# A helical minibinder for a Haloplanus Roadblock/LC7 protein

This site on the Roadblock/LC7 domain-containing protein from Haloplanus combines oily and charged surface in a small space. A helix and nearby loops present aliphatic side chains and a phenylalanine among acidic and other polar residues. A binder has to cover the nonpolar parts while accommodating neighbours that are costly to strip of water.

Target sequence: MEDAVDALVERYQGIAPDCLRVALWYEGDEHEVVFARDDVVETYSPEEFDAKVKQLVIEGLGDQPNQDQFRLYGEMNVVIRRFDNAIMVHFPREEFAGVAVTFDRDAAPSLDTLADVGIDALSAGETDQ

The starting binder has 63 residues and meets the target with two helices and their connecting loop.

Starting sequence: MTELEKALLRIYRFFNQYLEIVEDLYQKGHFKTKEEKQMYVNILKNAYGVFRQRIIREAEAQN

Predicted starting complex, target first:
Amino acid sequence: MEDAVDALVERYQGIAPDCLRVALWYEGDEHEVVFARDDVVETYSPEEFDAKVKQLVIEGLGDQPNQDQFRLYGEMNVVIRRFDNAIMVHFPREEFAGVAVTFDRDAAPSLDTLADVGIDALSAGETDQ
Amino acid sequence: MTELEKALLRIYRFFNQYLEIVEDLYQKGHFKTKEEKQMYVNILKNAYGVFRQRIIREAEAQN
């Protein structure tokens, strides 16, 4: 998981150098923040940042059940939440695993680009992207 | 303990741990309202119910 997320962060930094905020993975009861932009970390106390990370993980776990409801649409491979000032992108993986990434709205690539780049990075073996 | 019982116990413990995390976040003031806390509780309870039924359904299909 960590190596795939490292590759994902590198690709996002290439196409969105100043808008990538936080990237993390979760797997079962474990999670790890792989990237956090310095100004984002400095905005919060350590406790506040930790709380935000836990909220992101819970949101990710909450997305996992939706796959069964919409099975006729194929595999649900990304969930995107677009706010006035931020974009949250969640890539569900196995049952209790996933990758969550956040971006600034300012100068962000299109949502389709964020989704496709992330899916490609996490799949590793299939594309020249 | 059967494989089904082991799987159900594991998922129960997993979601209960997250419910404890939600309560801790609330006690530390990370939610503006009790309704916000309840939203996260409801997310976790719904996910638990879906995954629990999935495990049971898979076990029944194998028997």

All structures and binding effects here are computed estimates, which only experiments could confirm. Each design is made from and compared with the parent sequence, meaning the best one so far.

## The nonpolar patch and the target helix

Design 1 changes binder tyrosine 18 to leucine and valine 50 to tyrosine. With these mutations, predicted affinity decreases. Tyr18, on the binder's first helix, hydrogen-bonds to the backbone of target Gly28 and lies against Val57, Ile58 and Leu61. Leucine cannot make that bond and only grazes Leu61. On the second helix, Tyr50 keeps valine's contact with target Pro65 and adds Gln64 and Asp68. The loss at position 18 plausibly outweighs those additions, though the two effects are not separated.

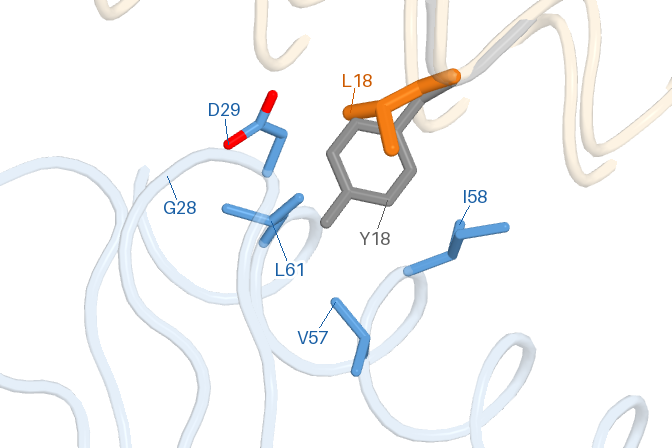
Tyrosine 18 to leucine, with the old side chain in gray, the new one in orange, and target Gly28, Asp29, Val57, Ile58 and Leu61 in blue. Only one of the repeated predictions is pictured each time, with dashes for its possible hydrogen bonds; the text counts only contacts that most of the models share.

Design 2 changes leucine 25 to lysine and tyrosine 40 to histidine. The predicted verdict is a severely impaired binder. In the parent sequence, Leu25 on the first helix rests against target Ala51 and Lys54, while Tyr40 on the second covers Gln55, Ile58 and Glu59. The variant cannot be placed reliably on the target, so its contacts are unknown. A positive charge beside target Lys54 and a smaller ring over Ile58 could each be responsible.

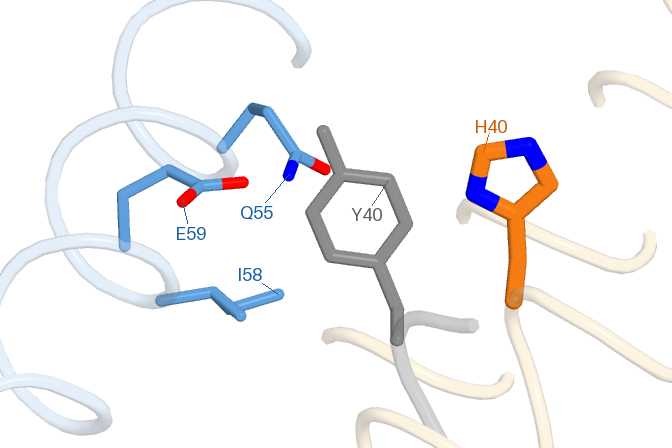
Tyrosine 40 to histidine, with target Gln55, Ile58 and Glu59.

Design 3 changes isoleucine 11 to phenylalanine and tyrosine 18 to serine. The expectation is that this greatly weakens binding. No dependable model of the complex emerges. Serine is probably too short to replace tyrosine's hydrogen bond and nonpolar contacts, and phenylalanine may crowd target Phe96, which Ile11 touches from the first helix.

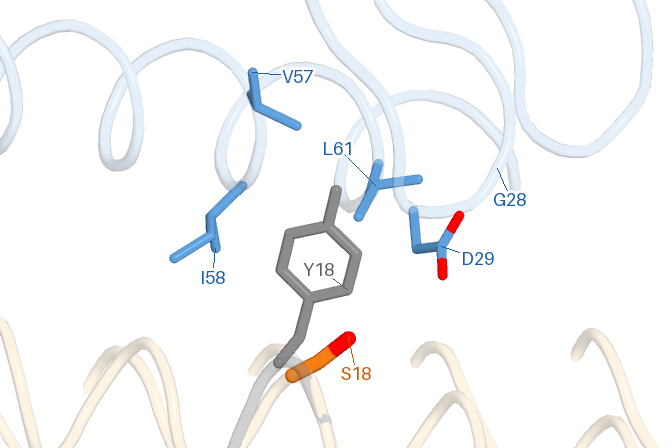
Tyrosine 18 to serine, overlaid on the parent's pose, with target Gly28, Asp29, Val57, Ile58 and Leu61.

## Around target Gly28 and Asp29

Design 4 changes glutamine 17 to glycine and tyrosine 40 to tryptophan. In this case, affinity is predicted to fall sharply. Gln17, on the first helix, only brushes target Asp29, and glycine makes no lasting contact. Trp40 meets the same target residues as tyrosine, so the contacts do not explain so large a loss. Glycine may destabilize the helix, or the bulkier ring may fit poorly.

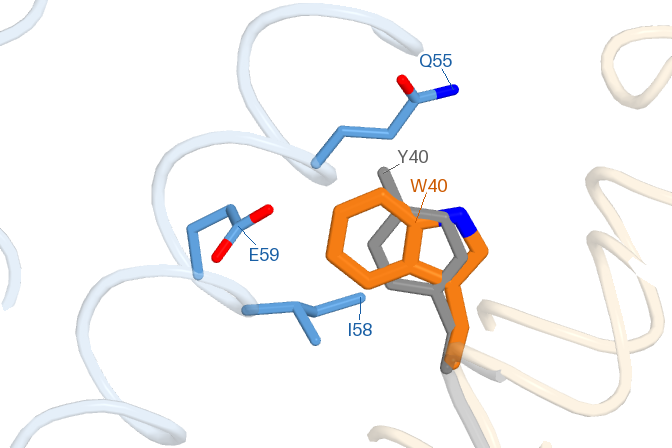
Tyrosine 40 to tryptophan, with target Gln55, Ile58 and Glu59.

Design 5 changes glutamine 17 to arginine alone. The computed verdict is a greatly improved binder. A glancing contact with target Asp29 becomes a salt bridge, which likely explains the gain: arginine has both the length and the charge to pair with this loop carboxylate. Nearby contacts also shift, with binder Tyr18 gaining target Gly28 and Lys54 as packing partners and giving up Leu61, which binder Phe15 now reaches. This design becomes the parent sequence.

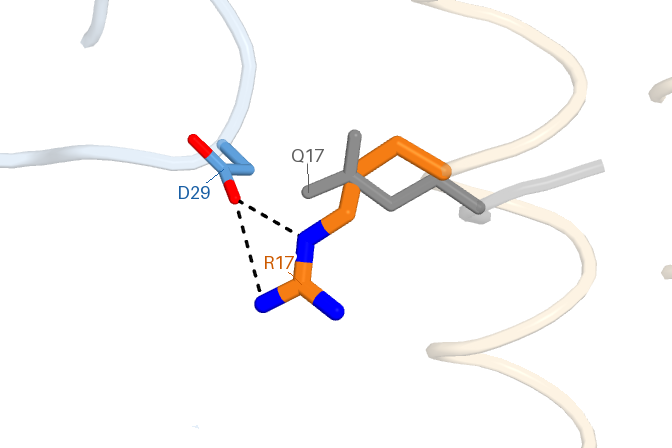
Glutamine 17 to arginine, with target Asp29.

Design 6 changes phenylalanine 14 to isoleucine and phenylalanine 31 to isoleucine. The prediction is that this strengthens binding. On the first helix, Ile14 keeps contact with target Gly28 and Phe96 but loses Leu61. In the binder's loop, Ile31 only skims target Gln55, where the ring had rested. Meanwhile, binder Tyr18 trades target Lys54 for Leu61 and Phe96, from which binder Phe15 draws back. A smaller residue at 14 may let the tyrosine settle into the patch, but neither mutation can be credited alone. Both join Arg17 in the new parent sequence.

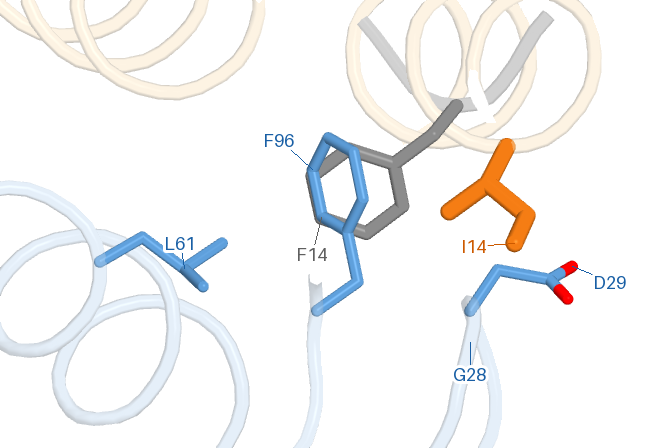
Phenylalanine 14 to isoleucine, with target Gly28, Asp29, Leu61 and Phe96.

## Around target Phe96

Design 7 changes tyrosine 18 to lysine and phenylalanine 51 to histidine. With this pair, affinity is expected to decrease. Lys18 still hydrogen-bonds to the target's Gly28 backbone and touches Leu61, but gives up Val57, Ile58 and Phe96, among others. On the second helix, His51 loses target Leu61 and Gln64 while bonding to the backbone of Glu95 and Phe96. The salt bridge to target Glu95 passes from binder Arg54 to Arg10. The new polar contacts apparently do not repay the lost nonpolar coverage.

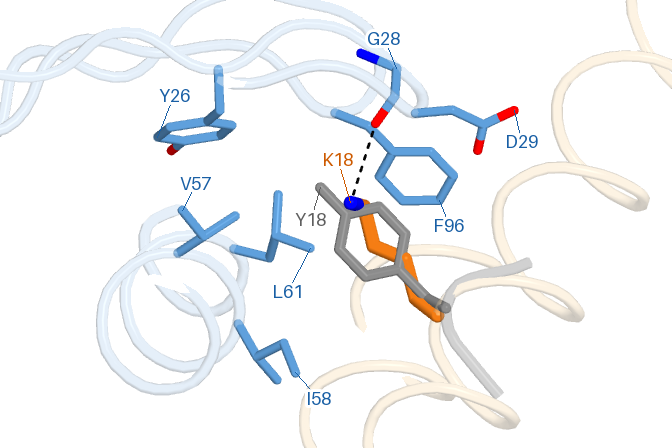
Tyrosine 18 to lysine, with target residues including Gly28, Val57, Ile58, Leu61 and Phe96.

Design 8 changes isoleucine 14 to valine and arginine 57 to lysine. The modelled verdict is a roughly equivalent binder. Val14 still reaches target Gly28 and Phe96, suggesting that a smaller branched side chain suffices. Position 57, late in the second helix, exchanges a faint contact with target Gln67 for one with Asp68. Neither mutation is carried forward.

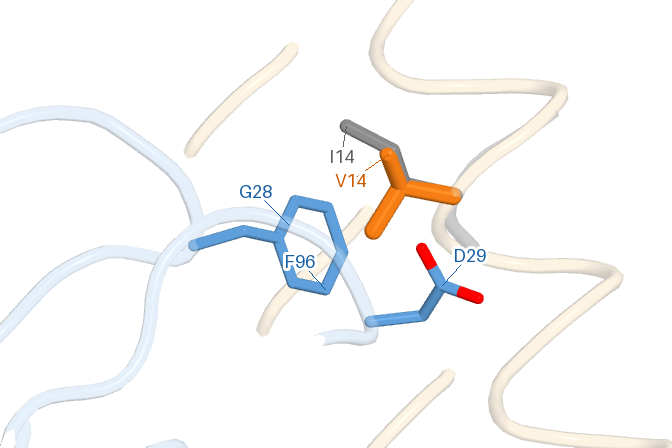
Isoleucine 14 to valine, with target Gly28, Asp29 and Phe96.

## The second helix and the polar rim

Design 9 changes arginine 57 to threonine. The expectation is that binding stays about the same. Arg57 only grazes target Gln67, and threonine has no persistent partner, so little seems to be lost. The parent sequence is kept.

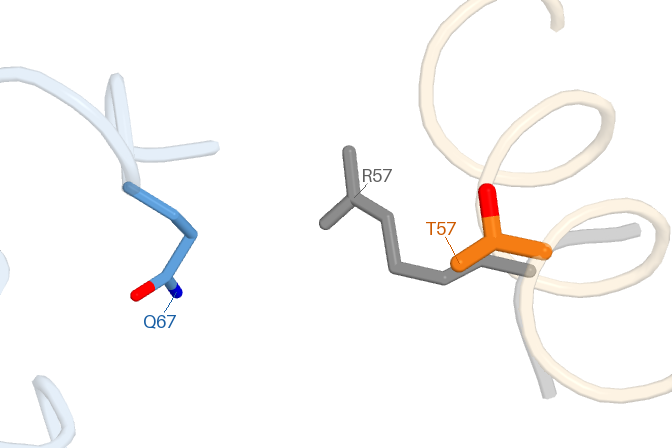
Arginine 57 to threonine, with target Gln67.

Design 10 changes arginine 54 to asparagine. With this mutation, predicted affinity holds roughly steady. Arg54, on the second helix, hydrogen-bonds to target Gln64 and forms a salt bridge with Glu95, whereas asparagine just brushes Glu95. The contacts alone would suggest a loss, but these interactions may be worth little in competition with water. The mutation is not kept.

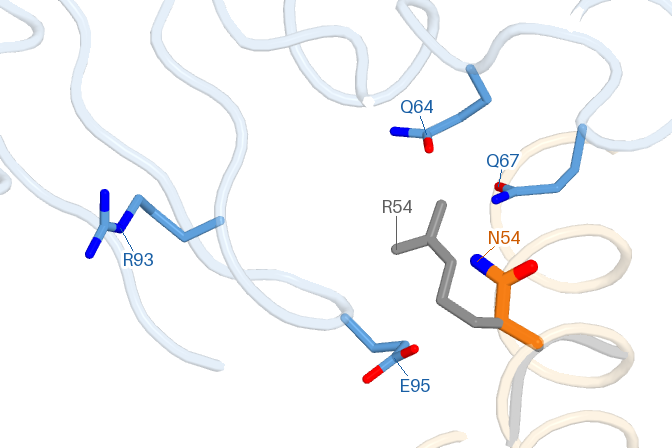
Arginine 54 to asparagine, with target Gln64, Gln67, Arg93 and Glu95.

Design 11 changes arginine 54 to leucine. The predicted verdict is a much poorer binder. It has no trustworthy placement on the target. Losing arginine's bonds to target Gln64 and Glu95 cannot be the whole reason, since asparagine loses them too. More likely, a branched nonpolar side chain is ill suited to these polar surroundings.

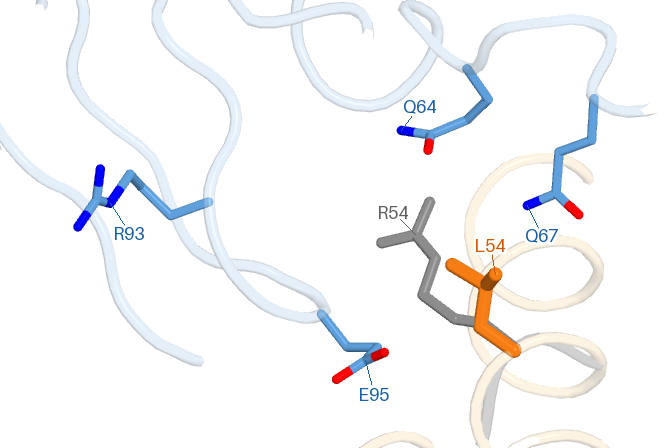
Arginine 54 to leucine, overlaid on the parent's pose, with target Gln64, Gln67, Arg93 and Glu95.

## The centre of the interface and its edges

Design 12 changes tyrosine 18 to glutamate. The prediction is that this greatly weakens binding. In the parent sequence, Tyr18 bonds to the target's Gly28 backbone and touches Asp29, Val57, Ile58, Leu61 and Phe96. The variant's bound structure is too uncertain to read, but glutamate would remove the ring and put a negative charge among nonpolar groups and beside Asp29.

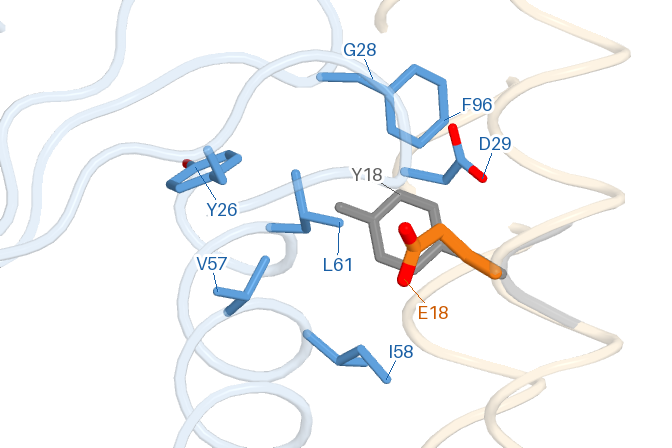
Tyrosine 18 to glutamate, overlaid on the parent's pose, with target residues including Gly28, Asp29, Leu61 and Phe96.

Design 13 changes arginine 57 to methionine. In this case, affinity is expected to stay about level. The faint contact with target Gln67 disappears and nothing stable replaces it. As with threonine, this suggests a peripheral position, and the parent sequence stands.

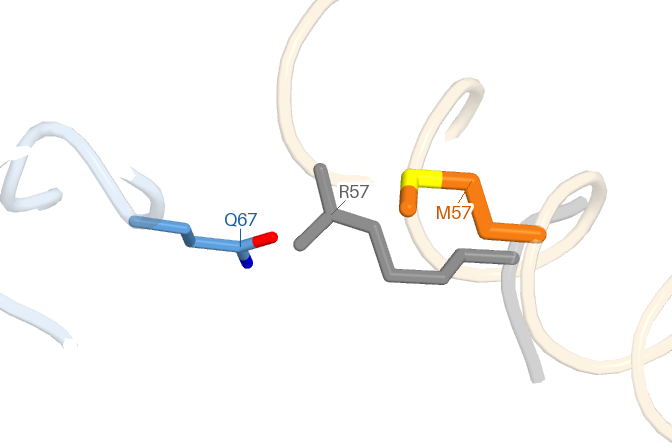
Arginine 57 to methionine, with target Gln67.

Design 14 changes phenylalanine 15 to methionine and tyrosine 18 to lysine. The computed verdict is an impaired binder. Position 15, on the first helix, only skims target Phe96 with either side chain. Lys18 keeps the Gly28 hydrogen bond and touches target Leu61 and Phe96, but no longer covers Val57 and Ile58. Binder Arg54 also loses its salt bridge. The missing tyrosine ring is the likeliest cause, although methionine may contribute.

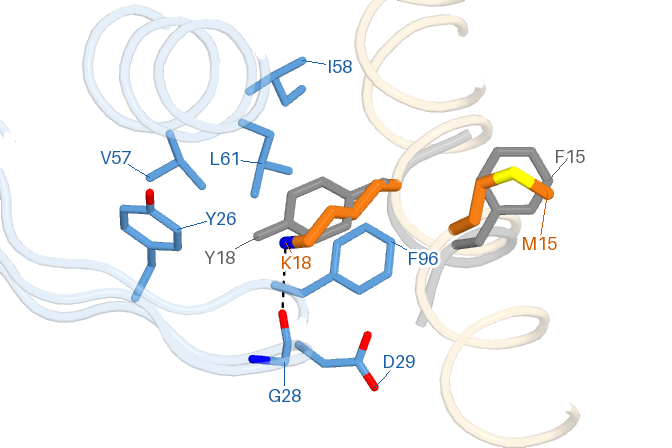
Tyrosine 18 to lysine and phenylalanine 15 to methionine, with target residues including Gly28, Val57, Ile58, Leu61 and Phe96.

Design 15 changes arginine 10 to glutamate. The expectation is that this leaves binding essentially unchanged. Arg10, on the first helix, scarcely reaches target Glu95, and glutamate makes no regular contact. The position is probably too far out for the charge reversal to matter. The parent sequence is retained.

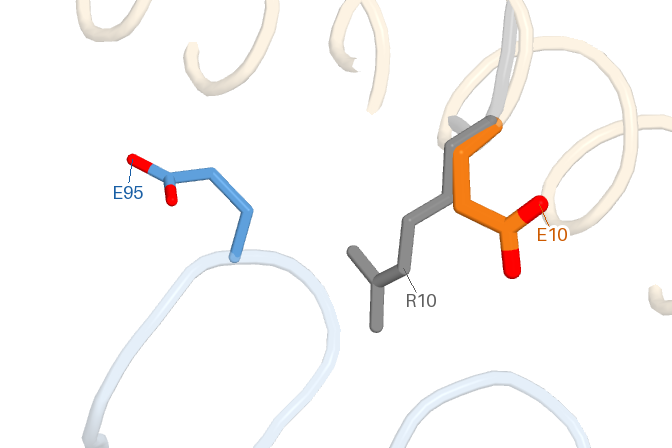
Arginine 10 to glutamate, with target Glu95.

Design 16 changes tyrosine 18 to leucine and glycine 49 to alanine. With these mutations, predicted affinity decreases. Leu18 touches target Gly28, Asp29 and Leu61, but loses the backbone hydrogen bond along with Val57, Ile58 and Phe96. Position 49, on the second helix, has no consistent target contact either way, though binder Phe51, Arg54 and Ile55 lose interactions with target Glu95. As in design 1, leucine appears to be an incomplete substitute for tyrosine.

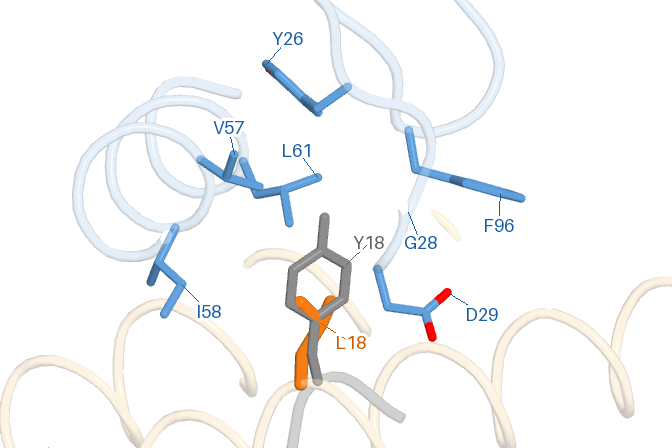
Tyrosine 18 to leucine, with target residues including Gly28, Asp29, Val57, Ile58, Leu61 and Phe96.

## The whole interface

The best overall is design 6, which carries glutamine 17 to arginine, phenylalanine 14 to isoleucine and phenylalanine 31 to isoleucine. It is predicted to bind far better than the starting sequence, and its interface is modelled with confidence.

Final sequence: MTELEKALLRIYRIFNRYLEIVEDLYQKGHIKTKEEKQMYVNILKNAYGVFRQRIIREAEAQN

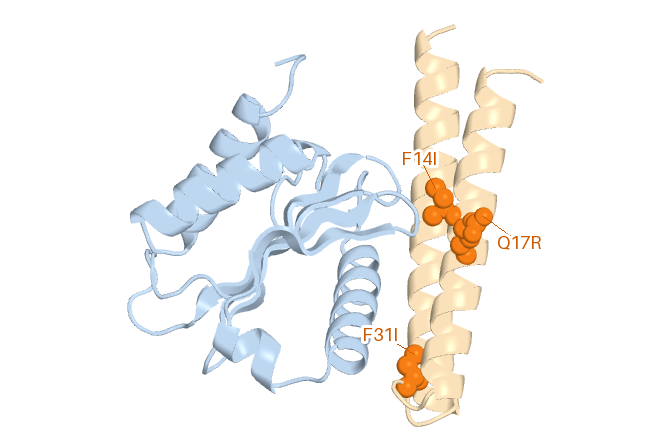
The whole final complex, with the target in pale blue, the binder in pale orange, and side chains that differ from the start as orange spheres.

The predictions favor tyrosine at binder position 18, where it both covers the target's nonpolar patch and bonds to the Gly28 backbone. Every design that replaces it fares worse, although only glutamate is tested alone. They also favor arginine at 17, paired with target Asp29. Isoleucine or valine suits position 14 against target Gly28 and Phe96, at least alongside binder Ile31.

Along the target helix, the favored design keeps binder Leu25 against Ala51 and Lys54, and Tyr40 against Gln55, Ile58 and Glu59, while binder Phe51 spans target Leu61 and Phe96. Nonpolar or aromatic side chains seem appropriate here, though the evidence comes only from paired mutations. Position 54 appears to need a polar residue, charged or not, whereas 10 and 57 tolerate the substitutions tried.

The clearest things to avoid are an acidic residue at 18 and leucine at 54. With less certainty, the predictions also argue against serine, leucine or lysine at 18, glycine at 17, lysine at 25, and swapping the rings at 40 and 51.